Target, a bacterial polymerase nucleotidyl transferase domain-containing protein: MSKPSLTRDEAIRRLQTVEPEIRRLGVRRLALFGSVLRNEARPDSDVDVLVEFAPAEKTFDRFMALADLLEDTLEHRVEVVTTEALSPFIGPHILAEATDVLRAA

Starting nanobody: QVQLVESGGGLVQAGGSLRLSCAASGFTVSSKATYWYRQAPGKEREWVAAIYRREGLIEYADSVKGRFTISRDNAKNTVYLQMNSLKPEDTAVYYCYVRDGGDYWGQGTQVTVSA

The predicted pose of the binder on its target:
């Protein structure tokens, strides 16, 4: 059975259903960017997600659990990009394109 | 099938340098994020560095920032970890890791930094 492309609105809806679980893993902010946000995703597209962990909450176990949770929830492969990866050269472009799904408190 | 093979580990004195390689097959290194983790004896596996699909997105753990550099060579389908100013605390088995519908780890390469 071929997998349908994930739309922006469906991605947002699914992510919001697991907001408590995401926050329990130490995530303070979660945003979409990339092709899913633009409704240009193909069925095999990875979903790009920008994640901010609360201070000292980013651990190996939490990162792996978050990746599992997001892929289970979206039923698509997910690339988790943390806010620490944003450089002065590409960071402003990512931030300008990204749409928050879970707002920082 | 995704496979990752690390190489380049060894014994080095504190202050020295090593370059680790993670040769990939079964996927293109530019199509997935690739991560370096390490595990010292008696400790949990800890994240070291990441290089993401989007060019220019690179991340380091605070403990290695400024000393380690992650890079990739698309022509060789290989991700590198250049480790400079090595400390005894960097002693560990280093693993590369990719997530592609599953978790894929290399066998690891031992890095030993003597005082």
């Amino acid at each position: 059975m071929s997998k349908p492309s994930l739309t922006r609105d469906e991605a947002i809806r699914r992510l919001q259903t697991v907001e408590p679980e995401i926050r329990r893993l130490g995530v303070r902010r979660l945003a979409l960017f990339g092709s899913v946000l633009r409704n240009e995703a193909r069925p095999d597209s990875d979903v790009d997600v920008l994640v901010e962990f609360a201070p000292a909450e980013k651990t190996f176990d939490r990162f792996m659990a978050l990746a599992d949770l997001l892929e289970d929830t979206l039923e698509h492969r997910v690339e988790v990009v943390t806010t620490e990866a944003l450089s002065p050269f590409i960071g402003p472009h990512i931030l300008a394109e990204a749409t928050d799904v879970l707002r920082a408190a | 099938q995704v496979q990752l093979v690390e190489s380049g580990g060894g014994l080095v004195q504190a202050g020295g340098s090593l370059r680790l390689s993670c040769a990939a097959s079964g996927f293109t290194v530019s199509s997935k994020a690739t991560y370096w983790y390490r595990q010292a004896p008696g400790k949990e596996r800890e994240w070291v560095a990441a290089i993401y699909r989007r060019e220019g997105l690179i991340e380091y753990a605070d403990s290695v920032k400024g000393r380690f550099t992650i890079s990739r060579d698309n022509a060789k389908n290989t991700v590198y970890l250049q480790m400079n100013s090595l400390k005894p605390e960097d002693t560990a088995v280093y693993y590369c890791y990719v997530r592609d519908g599953g978790d894929y780890w290399g066998q690891g390469t031992q890095v030993t930094v003597s005082a």

The target site combines a hydrophobic helical patch (Phe60, Phe63, Met64), acidic helical residues (Asp68, Glu71), a strand bearing Glu79 and Val81, and nearby Asp46, Asp48, Arg77 and Ile90. Numbering is sequential along each chain, not by antibody convention. All structures and binding changes are computed, not measured.

## Variant 1

In the binder, isoleucine 58 goes to threonine and aspartate 100 to arginine. Ile58 grazes target Glu84 and Ala85; Asp100 forms a salt bridge with target Arg77. Once both replacements are present, predicted affinity is far lower. Thr58 still grazes Ala85, while Arg100 puts a positive charge beside Arg77, plausibly exchanging attraction for repulsion.

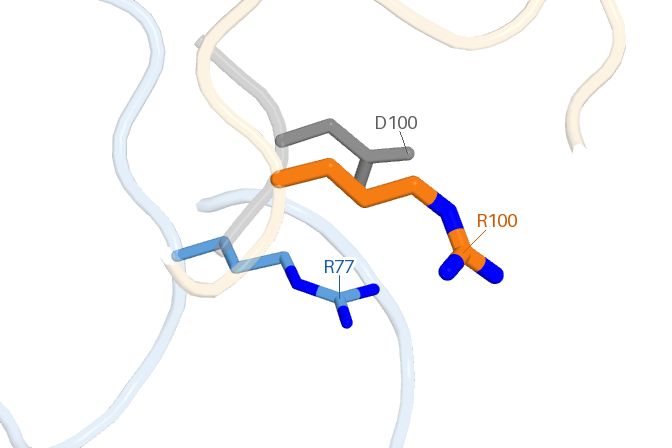
Aspartate 100 to arginine near target Arg77, with the old side chain gray, the new orange and target residues blue. Each close-up shows one of several predicted models, with close polar atoms joined by dashes; only those that persist from model to model count as bonds in the text.

## Variant 2

Isoleucine 58 goes to valine, and arginine 99, which packs against target Ala67 and pairs with Asp68 and Glu71, to proline. The model expects binding to fall sharply. No reliable pose emerges. Proline removes the charge and constrains CDR3, either of which could contribute.

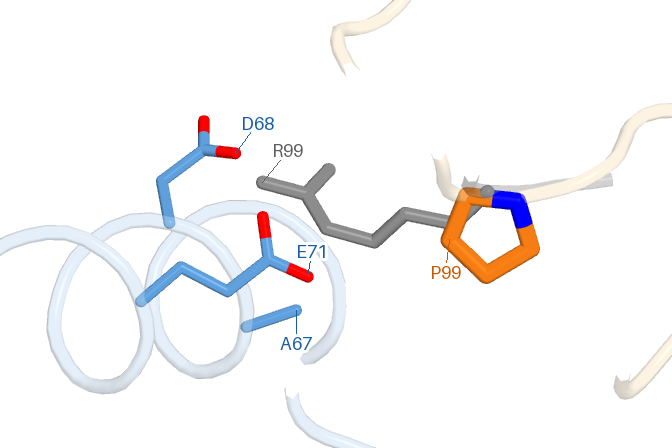
Arginine 99 to proline, with target Ala67, Asp68 and Glu71.

## Variant 3

The binder is altered by tyrosine 35 to methionine and glutamate 55 to leucine. Tyr35 rests against target Phe63; Glu55 skims target Ile90. The predicted grip loosens greatly. Both contacts persist, although binder Arg54 leaves target Ile94. Flexible methionine may suit Phe63 less than a ring does.

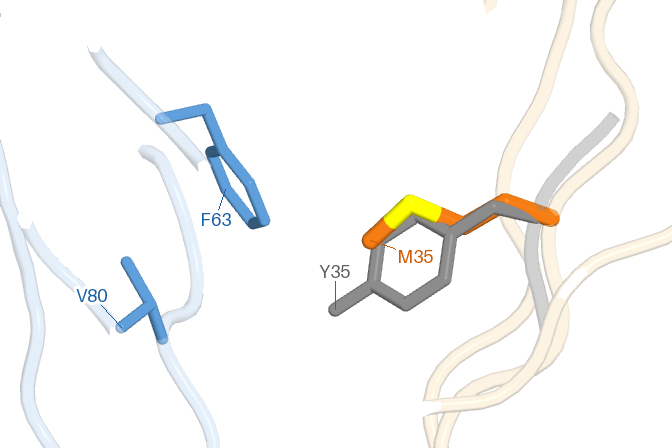
Tyrosine 35 to methionine, with target Phe63 and Val80.

## Variant 4

Lysine 32, paired with target Asp46 and near Arg77, goes to arginine. Leucine 57, against target Val81, Leu86 and Ile90, goes to alanine. Binding is predicted to be tighter, and this becomes the parent sequence. Arg32 forgoes the salt bridge and packs against Arg77; Ala57 makes little contact. The gain may lie in the framework, where binder Arg45 now engages target Asp61 and Met64, and binder Trp47 meets target Phe60.

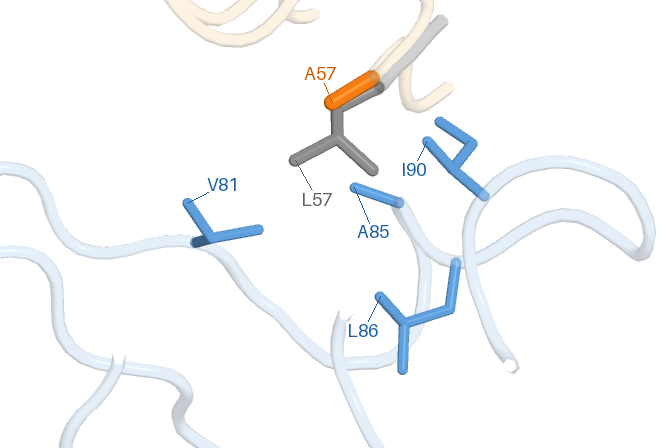
Leucine 57 to alanine, with target Val81, Ala85, Leu86 and Ile90.

## Variant 5

Alanine 57, grazing target Ala85 and Ile90, goes to leucine, and aspartate 100, now only brushing target Arg77, to arginine. With both in place, computed affinity is lower. Leu57 reaches Val81 and Ile90, but Arg100 finds no lasting partner. Its positive charge may again be the liability.

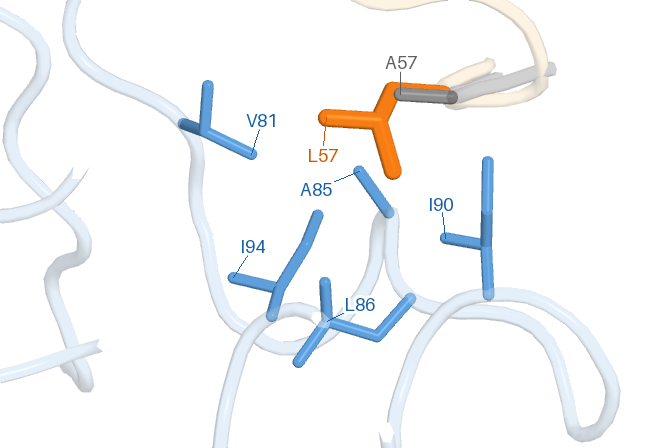
Alanine 57 to leucine, with target Val81, Ile90 and Ile94.

## Variant 6

Tyrosine 52, against target Glu79, Val81 and Ala85, goes to threonine. Tyrosine 97, against target Phe60 and Met64, goes to tryptophan. The model expects a steep fall in binding. Trp97 additionally reaches Phe63, but Thr52 scarcely meets the strand. Lost ring packing at 52 is a likely cause, though tryptophan's bulk may also matter.

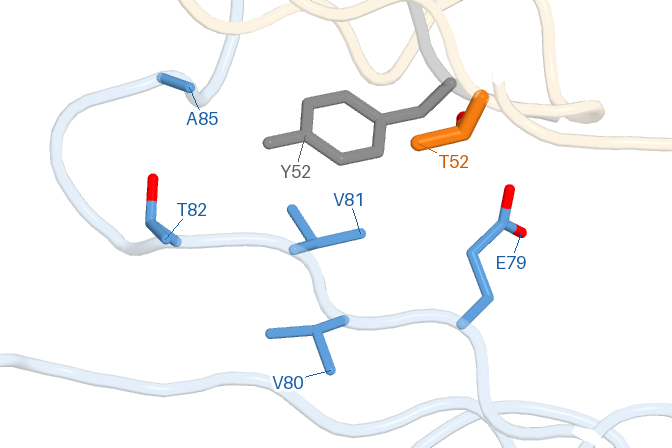
Tyrosine 52 to threonine, with target Glu79, Val81 and Ala85.

## Variant 7

The replacements are alanine 57 to leucine and aspartate 100 to glutamate, at positions lightly touching target Ala85 and Ile90, and Arg77, respectively. The modelled grip tightens, and both enter the parent sequence. Leu57 packs against target Val81, Ile90 and Ile94; Glu100 only brushes Arg77. Variant 5 differs solely at 100, so glutamate is favored over arginine there, presumably for its charge.

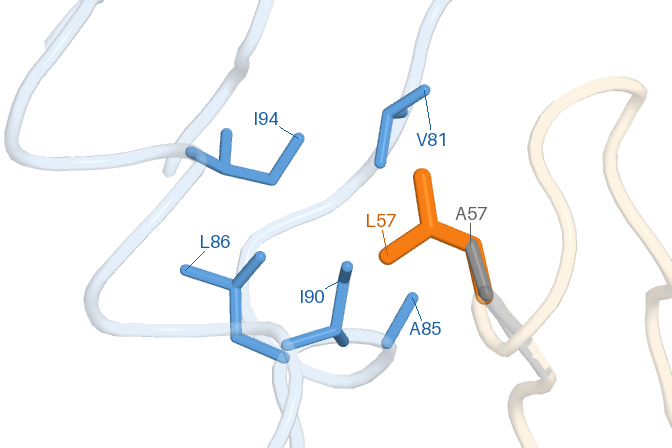
Alanine 57 to leucine, with target Val81, Ile90 and Ile94.

## Variant 8

Arginine 53, salt-bridged to target Asp46, Asp48 and Glu79, goes to asparagine. Leucine 57, against target Val81, Ile90 and Ile94, goes to tryptophan. Binding is predicted to be much looser than the parent's. The pose is unresolved. Short, neutral asparagine probably cannot satisfy the acidic cluster, and tryptophan may crowd its neighbors.

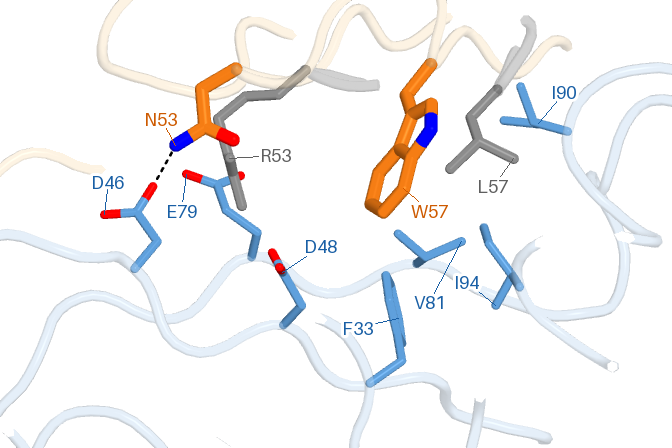
Arginine 53 to asparagine and leucine 57 to tryptophan, with target Asp46, Asp48, Glu79, Val81 and Ile90.

## Variant 9

Tyrosine 35, now against target Phe60 and Phe63, goes to phenylalanine. Aspartate 103, touching target Met64 near Asp68, goes to alanine. Once these are made, predicted affinity is higher, and the parent sequence takes both. Phe35 keeps both aromatic contacts, while Ala103 has no steady partner. Shedding a hydroxyl in a hydrophobic patch and relieving repulsion from Asp68 could each help.

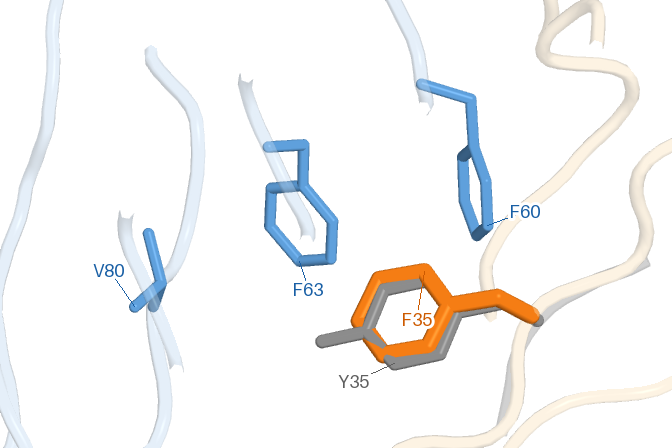
Tyrosine 35 to phenylalanine, with target Phe60, Phe63 and Val80.

## Variant 10

Phenylalanine 35, against target Phe60 and Phe63, goes to lysine. Glutamate 59, which pairs with target Lys58 and hydrogen-bonds to Thr82, goes to histidine. The model expects binding to drop heavily. It cannot place the binder with confidence. Lysine would bring charge into a hydrophobic patch, and histidine would forfeit the salt bridge.

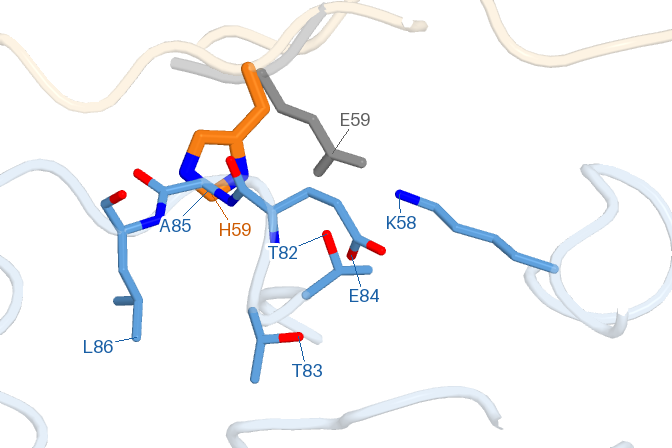
Glutamate 59 to histidine, laid onto the parent's pose, with target Lys58, Thr82 and Glu84.

## Variant 11

Arginine 53, in the target's acidic cluster, and leucine 57, against target Val81, Ile90 and Ile94, both go to tyrosine. The predicted grip loosens. Tyr57 adds target Leu86, and Tyr53 hydrogen-bonds to target Asp48 but forms no salt bridges. Binder Arg54 shifts from target Glu97 to Asp48, apparently without making up for the lost charge.

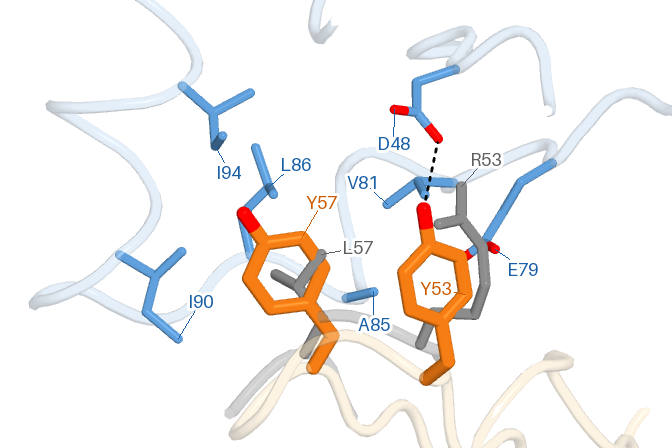
Arginine 53 and leucine 57 to tyrosine, with target Asp48, Glu79, Val81, Leu86 and Ile90.

## Variant 12

Arginine 32, against target Arg77, goes to histidine, and leucine 57, against target Val81, Ile90 and Ile94, to valine. Predicted binding is about level with the parent, which is retained. His32 skims target Glu79 and Val57 rests on target Ala85. A new salt bridge between binder Glu100 and Arg77 may offset the reduced packing.

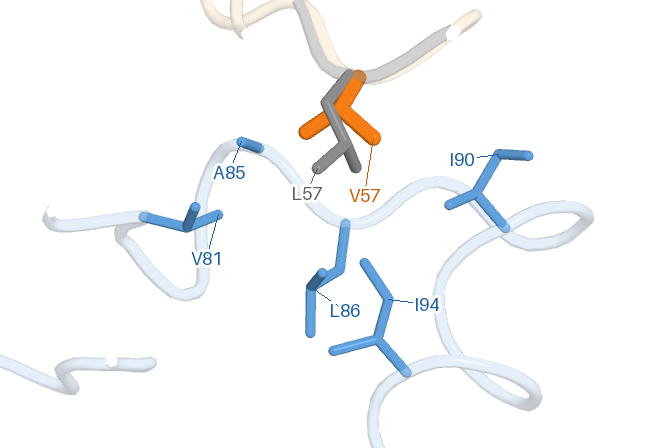
Leucine 57 to valine, with target Val81, Ala85, Ile90 and Ile94.

## Variant 13

Alanine 33, against target Glu79, goes to proline, and arginine 99, paired with target Asp68 and Glu71, to alanine. With these in the sequence, computed affinity is far lower. Pro33 still meets Glu79, but Ala99 loses hold of the helix. The missing salt bridges probably matter, and proline may also distort CDR1.

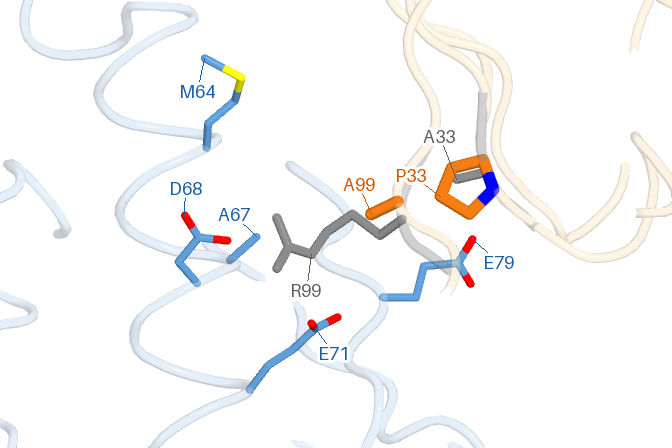
Alanine 33 to proline and arginine 99 to alanine, with target Asp68, Glu71 and Glu79.

## Variant 14

Alanine 33, against target Glu79, goes to arginine, and glycine 56, grazing target Ile90, to methionine. The model expects a large fall in binding. Arg33 reaches target Phe63 and the Val80 backbone, and Met56 meets target Phe89. However, binder Arg54 loses target Ile94 and Glu97, suggesting that added bulk displaces existing contacts.

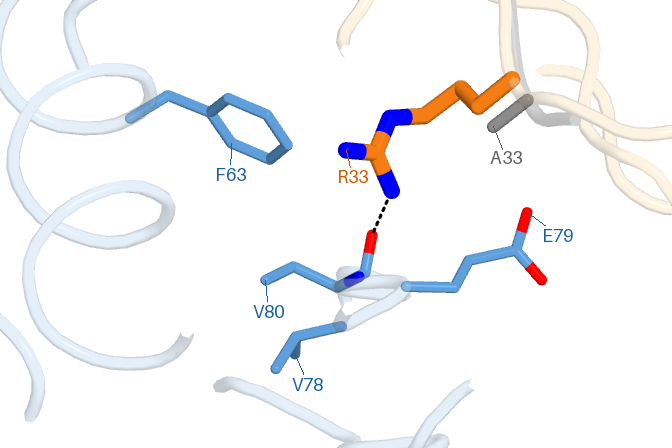
Alanine 33 to arginine, with target Phe63, Glu79 and Val80.

## Variant 15

The binder is altered by tyrosine 52 to glutamate and arginine 99 to serine. Tyr52 covers target Glu79, Val81 and Ala85; Arg99 pairs with target Asp68 and Glu71. The modelled grip slackens greatly. No dependable pose results. Glutamate would probably repel Glu79, and serine cannot supply the salt bridges.

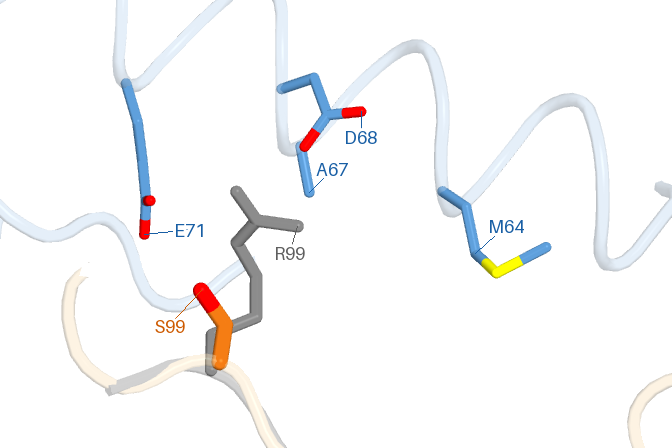
Arginine 99 to serine, laid onto the parent's pose, with target Ala67, Asp68 and Glu71.

## Variant 16

Tyrosine 52, on target Glu79, Val81 and Ala85, goes to phenylalanine, and arginine 99, on target Ala67, Asp68 and Glu71, to lysine. Binding is predicted to be looser than the parent's. Both keep all their partners, so the contacts do not explain the decline.

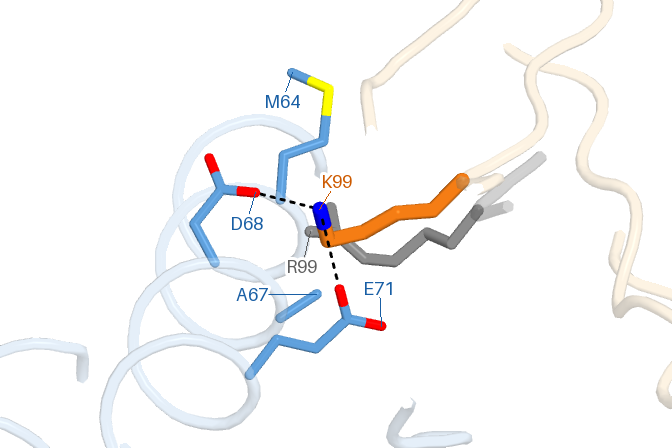
Arginine 99 to lysine, with target Ala67, Asp68 and Glu71.

## Resulting design

The best design is variant 9: QVQLVESGGGLVQAGGSLRLSCAASGFTVSSRATFWYRQAPGKEREWVAAIYRREGLIEYADSVKGRFTISRDNAKNTVYLQMNSLKPEDTAVYYCYVREGGAYWGQGTQVTVSA

It carries lysine 32 to arginine, tyrosine 35 to phenylalanine, aspartate 100 to glutamate and aspartate 103 to alanine, with Leu57 restored. Its interface is confidently modelled, and its predicted binding is far stronger than the starting nanobody's.

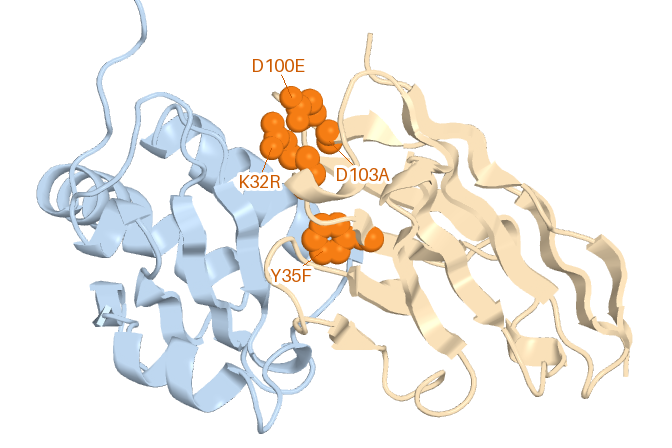
The final complex, with the target pale blue, the binder pale orange and side chains differing from the start as orange spheres.

Because replacements come in pairs, most individual preferences are inferred. The predictions favor arginine at binder position 53 for target Asp46, Asp48 and Glu79, and at 99 for target Asp68 and Glu71. They favor binder rings at 35, 37, 47 and 97 around target Phe60, and tyrosine at 52 over target Val81. Binder Glu59 complements target Lys58, and binder Arg54 complements target Glu97. Binder position 57 accommodates small or medium aliphatic residues, 100 suits an acid, and 103 appears to suit a neutral residue. The predictions discourage positive charge at 35 or 100, added bulk at 33 and 56, and loss of the ring at 52 or the charge at 53 or 99.